Side-chain replacements in a minibinder against a COI1 F-box domain-containing protein

The target was a COI1 F-box domain-containing protein from fabids.

Target sequence: MVEMVWQQLGVGFAFSLKILNLRLCRTVGDESIVAIAEGCPLLEEWNLALCHGVRIVGWSSIGMNCHKLEKLHVNRCRSLCDGGLLALQNGCKQLSVLYMNGCSRITSTAIELFKCYRSDVTIKEEEKMCIGAYVGI

Starting binder: QKLKYPLVFVQIFKIEVEGEIYDIYAVIIFKKDGTVLDIINAYEQPGVTMTAKLEGKKVTVDIYIEKNGKKYKLTKIQN

Folding the sequences together gives this model.
Amino acid sequence: MVEMVWQQLGVGFAFSLKILNLRLCRTVGDESIVAIAEGCPLLEEWNLALCHGVRIVGWSSIGMNCHKLEKLHVNRCRSLCDGGLLALQNGCKQLSVLYMNGCSRITSTAIELFKCYRSDVTIKEEEKMCIGAYVGI
Amino acid sequence: QKLKYPLVFVQIFKIEVEGEIYDIYAVIIFKKDGTVLDIINAYEQPGVTMTAKLEGKKVTVDIYIEKNGKKYKLTKIQN
Repeated sequence: MVEMVWQQLGVGFAFSLKILNLRLCRTVGDESIVAIAEGCPLLEEWNLALCHGVRIVGWSSIGMNCHKLEKLHVNRCRSLCDGGLLALQNGCKQLSVLYMNGCSRITSTAIELFKCYRSDVTIKEEEKMCIGAYVGI
Repeated sequence: QKLKYPLVFVQIFKIEVEGEIYDIYAVIIFKKDGTVLDIINAYEQPGVTMTAKLEGKKVTVDIYIEKNGKKYKLTKIQN
């Protein structure tokens, strides 16, 4: 009978974590996002697509803490509003790519303002569905 | 247990049980008092559950896998 066999691919406290993929983690809420943003300030890429539980407190915490963020995926984040987008606009100063579509709570005015103030950011509508591909440990 | 701020602990590995591969991507968040705030399994599979605890700097993660009526346990300890 085949026993359980395992291979460790990564382990550790995540204060140096650069890439985190939480796509479709629908139970993740603002308390967890705040803890991750504060505990992982070196994140360069974070996939939060379809994380419907992330609201203004979570988005604000990302803006306040994740200053190294270069790529952020927010496709179909149902609770990303104009205020959340503004927090990312102002706080994520190294952002170069924003993957965003299907964010029904963001007005066209807020998107155009983002493009005006952050012409250095490319907005892409494509979705990255890789599980584990952005582990970065 | 008393922390200055919440701690994030990540554990990533593959488990093969009777020919089936389970990809585990666990993001474990501890509150300042050392209790678990959340365990996020970004790559979920049926029959996998996890618990964790923090004692000082020691993190213990128990992973439970149920397959074909059998139960398997993997304990990971990081100091």

All structures and binding effects described here were inferred by computation, not observed in experiments.

1. The first design combined V8L and K14Q in the binder's first strand. V8 had backbone hydrogen bonding to target A14 and lay against A14, I36 and C40; K14 paired with target Q7 and touched L9. The design was predicted to underperform the parent sequence. The pose shifted and both pairings disappeared, suggesting a disturbed strand alignment, though neither replacement could be singled out.

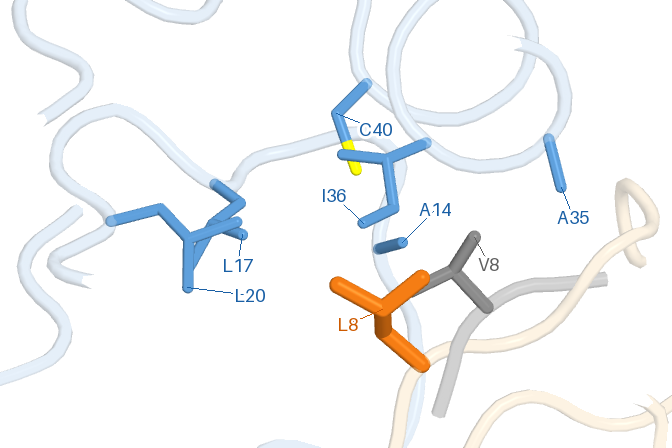
V8L, with the old side chain gray, the new one orange and target residues including A14, I36 and C40 blue. Throughout, dashed lines are the polar contacts of just the one model drawn; the discussion ignores those that don't recur across predictions.

2. K14Q came next with V27L, at a second-strand valine that grazed target L20, L22 and I36. The model indicated a weaker interface. L27 settled against target I36, but Q14 had no stable partner and the pose moved again. The shared K14Q was a plausible but unproven cause.

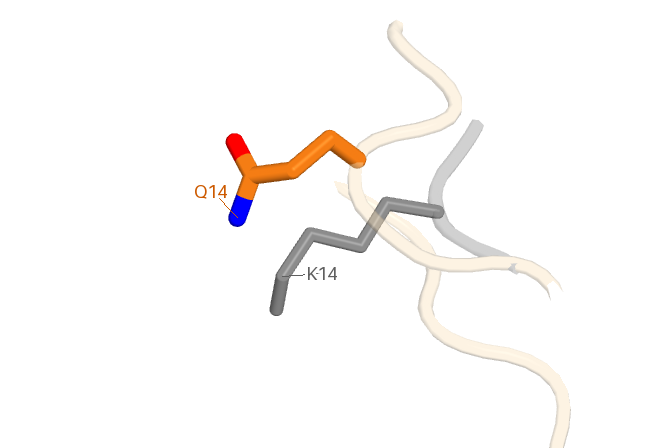
K14Q, with the old binder laid onto the new pose and no target residue near enough to draw.

3. E18D changed a loop residue with no lasting target contact, and I29N a second-strand residue resting on target S32 and I36. The predicted call was far worse. The binder could no longer be placed reliably, perhaps because a polar amide suited that helical surface poorly.

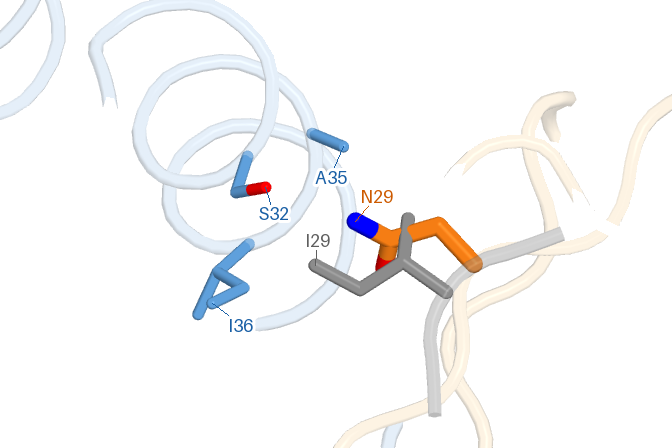
I29N with target S32, A35 and I36.

4. The loop replacement E18D was then assessed alone, and was predicted to perform like the parent sequence, which was retained. D18 only brushed target M1, V2 and E3. This pointed to I29N as the source of the preceding loss.

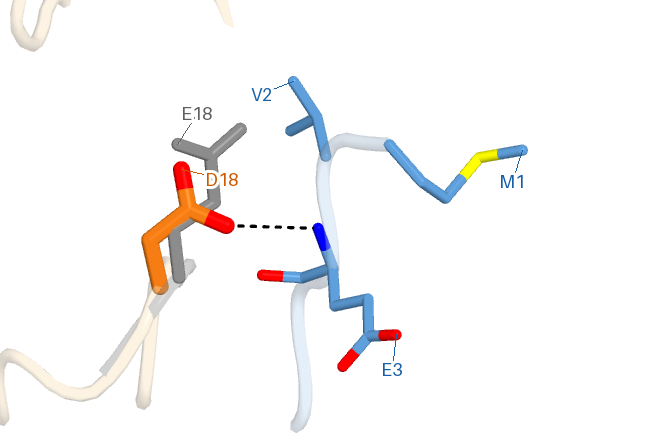
E18D with target M1, V2 and E3.

5. I12K was paired with D38V. First-strand I12 had hydrogen-bonded through its backbone to target Q8, L9 and G10 and touched V135; third-strand D38 bonded to target S32. Modelled binding stayed about the same. K12 still paired with target L9, V38 skimmed target T27, and a new salt bridge from binder K31 to target E31 may have offset the losses.

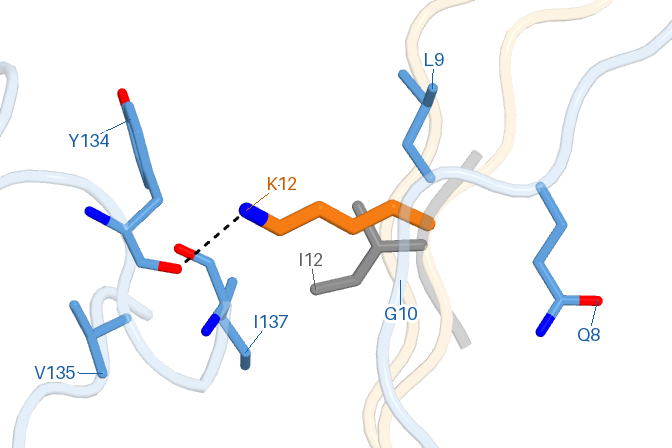
I12K with target Q8, L9, G10 and V135.

6. I40Y replaced a third-strand isoleucine seated against target C25 and V28. The computed verdict was worse. Tyrosine kept the contact with target V28 and hydrogen-bonded to S32 but left C25, so the site seemed to prefer a compact aliphatic group to an extra polar bond.

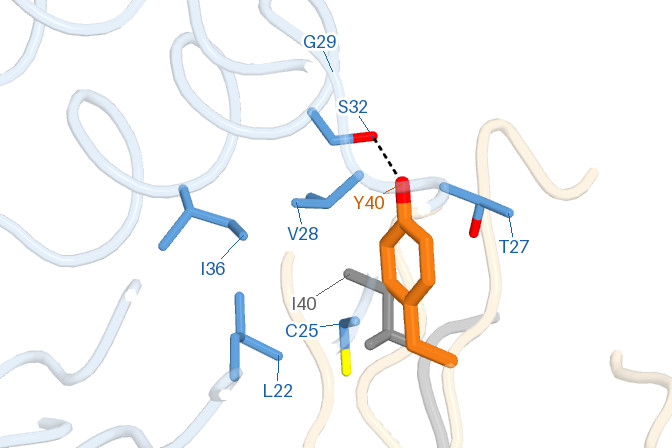
I40Y with target C25, V28 and S32.

7. I40R altered the same site alongside F9V, where the first-strand ring had covered target V11, G12 and F13. This design was predicted to fall far below the parent sequence. V9 reached only target F13, while R40 kept the old contacts and bonded to target T27. The pose shifted and binder I12 lost its pairing; the missing ring, the added charge or both could have been responsible.

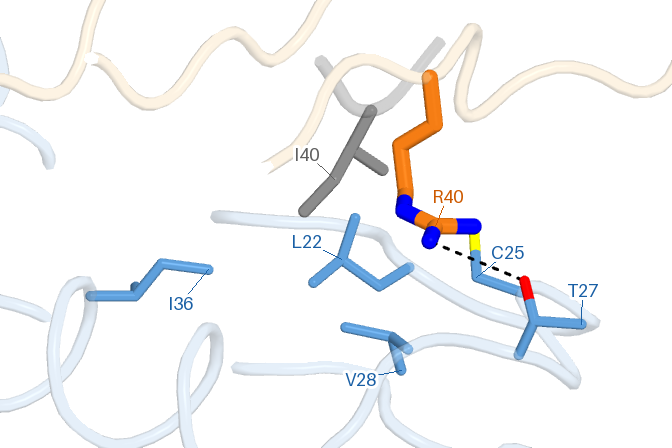
I40R with target C25, T27 and V28.

8. I40Y returned with E16K, at a first-strand residue paired with the backbone of target V5. The model reported a weakened interface. K16 paired with target E3 instead, and binder I12 switched from target L9 and G10 to Q8, suggesting a slipped strand register. Y40 again bonded to target S32 and this time kept C25, so preserving that contact was not enough.

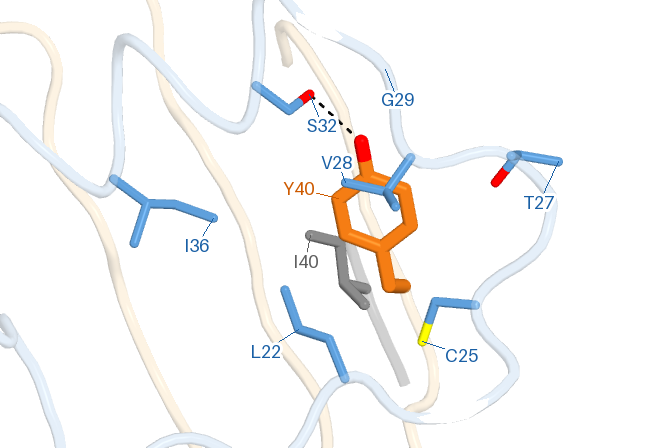
I40Y with target C25, T27, V28 and S32.

9. I12W enlarged the residue lying against target L9, G10 and V135. The prediction came out better, and this became the parent sequence. W12 preserved backbone pairing with target L9 and G10 and touched L9 and A133. The broad indole probably covered more nonpolar surface without disturbing the strand.

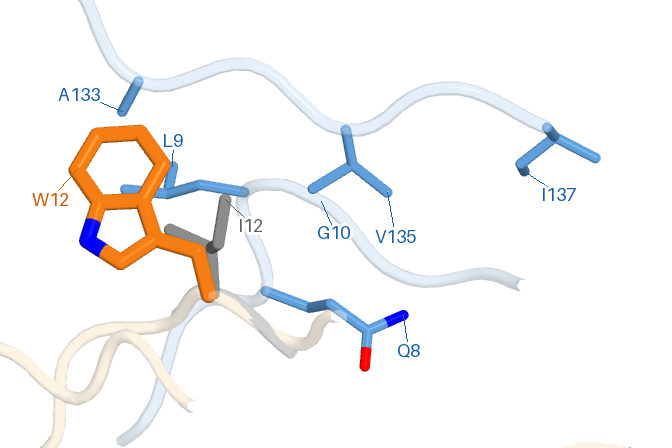
I12W with target L9, G10, A133 and V135.

10. I29D put a carboxylate where isoleucine met target S32, A35 and I36. On assessment, predicted binding fell far short of the parent sequence. As with asparagine, no dependable arrangement emerged, consistent with a high cost for burying polar groups against this helix.

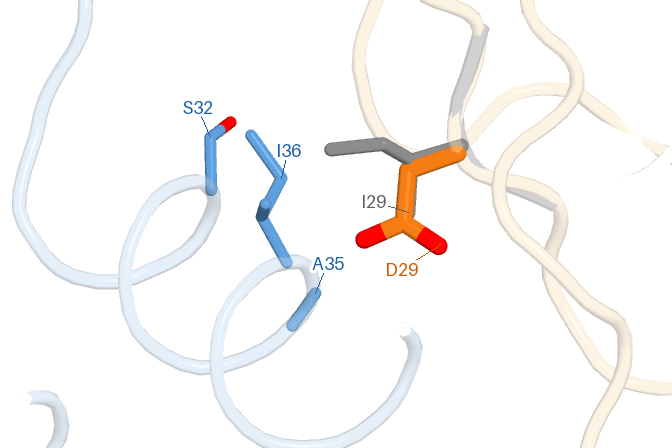
I29D laid onto the earlier design's pose, with target S32, A35 and I36.

11. Y5R changed a loop residue without a steady partner, and K76Y a sixth-strand lysine that touched target W6 and bonded to Q8. The model indicated a stronger interface, and both were carried forward. R5 just reached target E38, while Y76 lay against target M4 and Q7. Charge complementarity and aromatic packing were both plausible contributors.

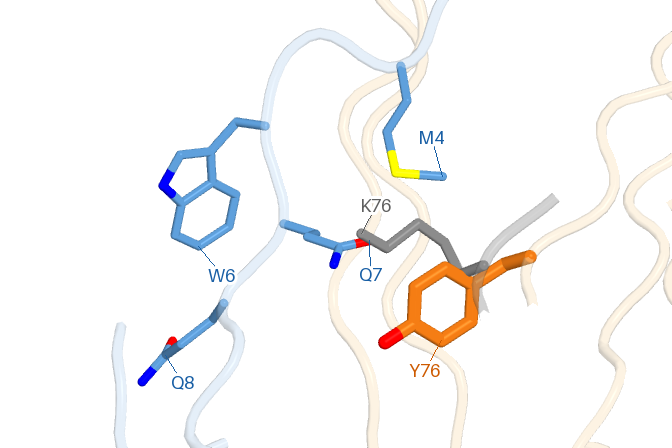
K76Y with target M4, W6, Q7 and Q8.

12. L7I and I21L swapped isomers at a first-strand residue touching target F13 and F15 and a second-strand residue with no regular contact. The computed call was no real difference. Contacts were unchanged, as might be expected when size and hydrophobicity are conserved.

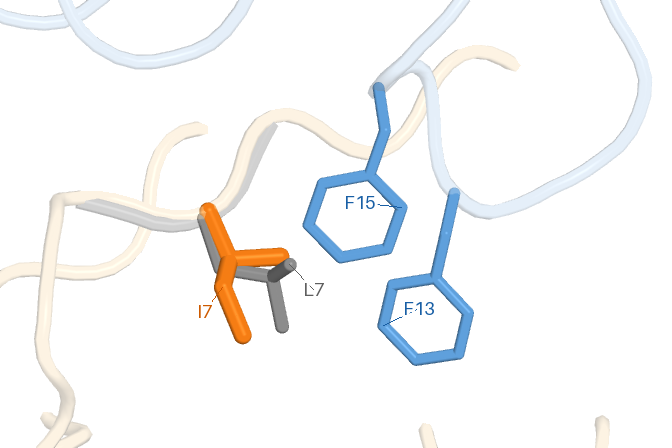
L7I with target F13 and F15.

13. Y25L removed a second-strand ring that leaned on target I137 and bonded to its backbone. The design was predicted to match the parent sequence. L25 merely grazed target G132 and Y134, so the tyrosine's hold on the target's terminus seemed dispensable.

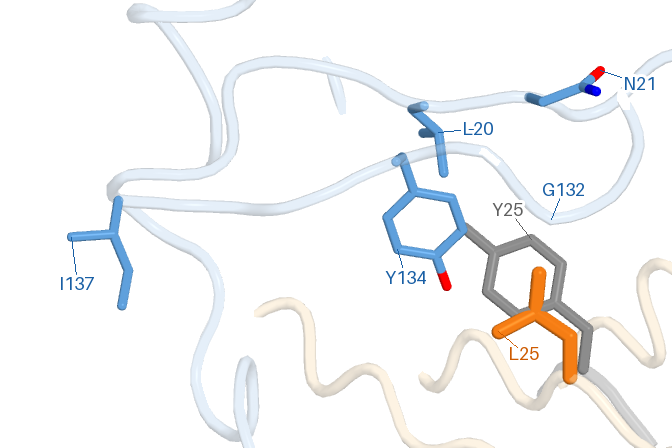
Y25L with target G132, Y134 and I137.

14. K57N neutralized a loop lysine at the fringe of target F13. The model left interface strength essentially intact. N57 stayed equally peripheral, which probably explained the tolerance, and the parent sequence was again retained.

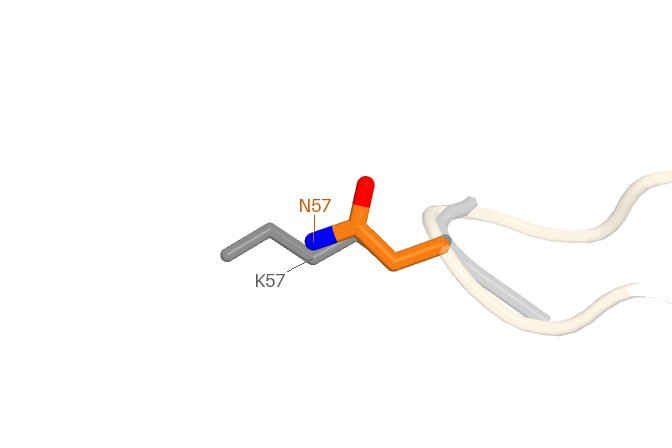
K57N, with no target residue close enough to draw.

15. L7R and W12K introduced positive charges where leucine touched target F13 and F15 and tryptophan, in this parent sequence, touched I137. The predicted result was worse. R7 lost target F15, while K12 contacted target L9 and I137. Reduced nonpolar coverage was a likely cause, although lysine had earlier been tolerated in place of I12, alongside D38V.

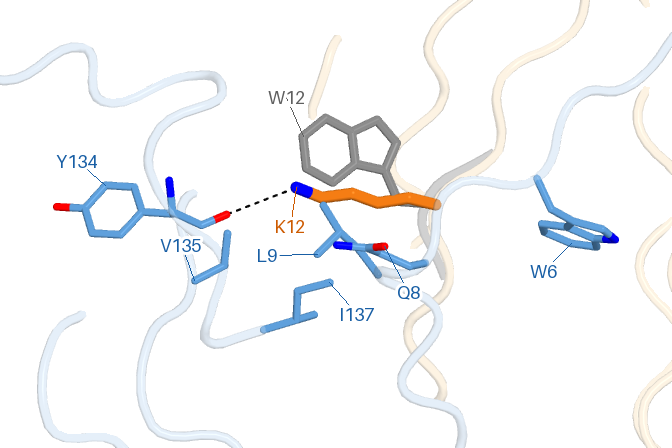
W12K with target L9, Y134 and I137.

16. F13L and V59I changed the binder's first-strand F13, which touched target M4, and fifth-strand V59, which touched the target's own F13. Predicted performance was level with the parent sequence. L13 met target Q8 and I59 loosened its contact; gains elsewhere, including binder F9 against target V11, may have compensated.

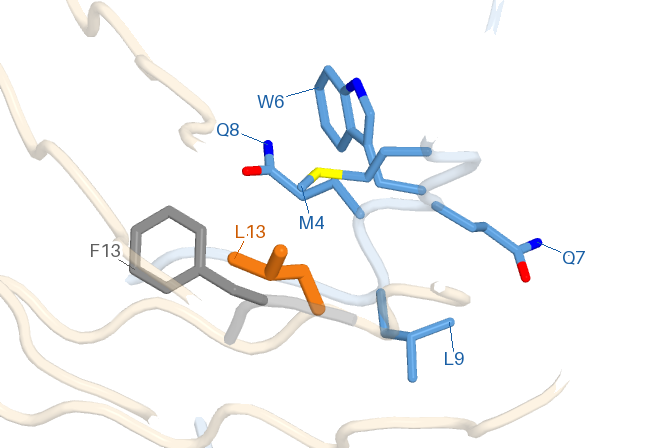
Binder F13L with target M4, W6 and Q8.

17. E44Q altered a loop glutamate salt-bridged to target R26, and L54Q a fourth-strand leucine resting on target F13. The modelled interface weakened. Q44 touched target C25 without the salt bridge, and Q54 found no steady partner. Either the lost charge pair or the lost hydrophobic contact could have mattered.

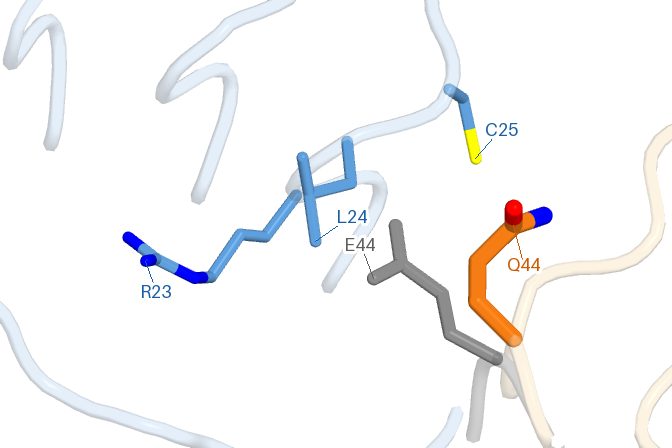
E44Q, with the old binder laid onto the new pose beside target R23, L24 and C25.

18. Y76A and Q78L changed the sixth strand, where Y76 met target M4 and Q7 and Q78 skirted G12 and F13. The computed call was worse. A76 lost contact while L78 reached target W6, apparently too little to make up for the missing ring.

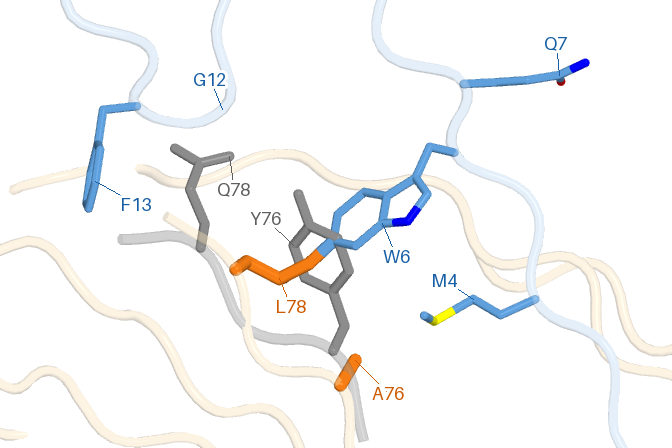
Y76A and Q78L with target M4, W6, Q7, G12 and F13.

19. P6Y and F13V replaced first-strand residues touching target A35 and M4, respectively. The design was predicted to outperform the parent sequence, and both were kept. Y6 spanned target A35 and E38, V13 met target W6, and binder R5 formed a salt bridge with target E38. Wider helix coverage and valine's preference for strands may both have helped.

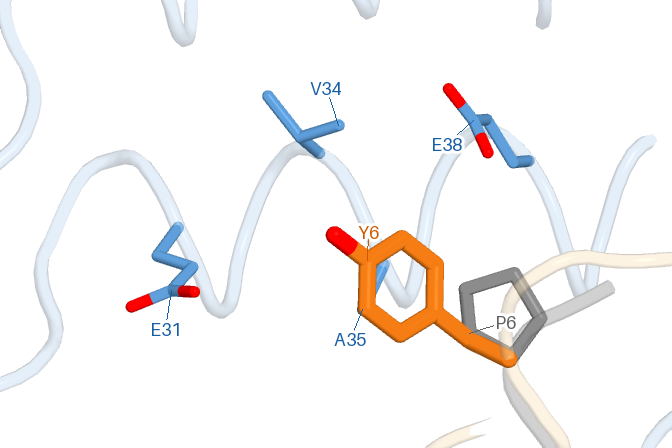
P6Y with target E31, V34, A35 and E38.

That last design was the best overall. It carried Y5R, P6Y, I12W, F13V and K76Y and was predicted to bind far better than the start, with a confidently modelled interface.

Final binder: QKLKRYLVFVQWVKIEVEGEIYDIYAVIIFKKDGTVLDIINAYEQPGVTMTAKLEGKKVTVDIYIEKNGKKYKLTYIQN

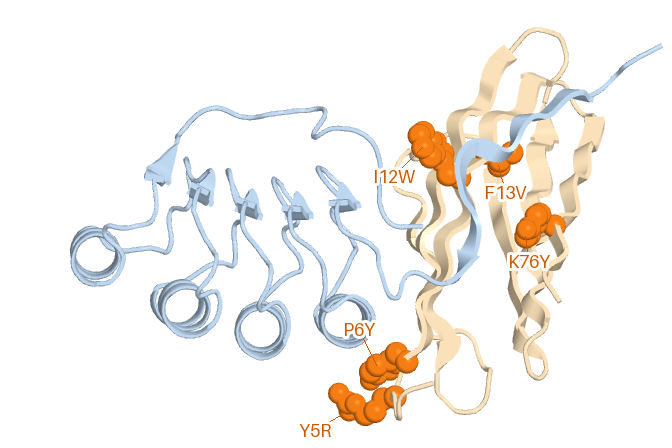
The final complex, with the target pale blue, the binder pale orange and side chains differing from the start as orange spheres.

The predictions favored a binder whose first strand paired with the target's backbone: V8 with target A14, V10 with G12, W12 with L9 and G10, K14 with Q7, and E16 with V5. Along that strand they favored tryptophan at position 12, the only gain traced to a single replacement, and accepted leucine or isoleucine at position 7. Designs that replaced binder V8, F9, K14 or E16 fared worse and shifted the pose or register, though each carried a second change.

Beside the strand, the predictions favored aliphatic side chains, with binder I29 against the target helix at S32, A35 and I36, and binder I40 against target V28. With less certain individual credit, they also favored arginine at binder position 5 and tyrosine at 6 near target E38, valine at 13 against target W6, and tyrosine at 76, which finally rested on target V11. The clearest things to avoid were a polar or charged residue at binder position 29, a bulky ring at 40, and combinations that pulled the first strand out of alignment.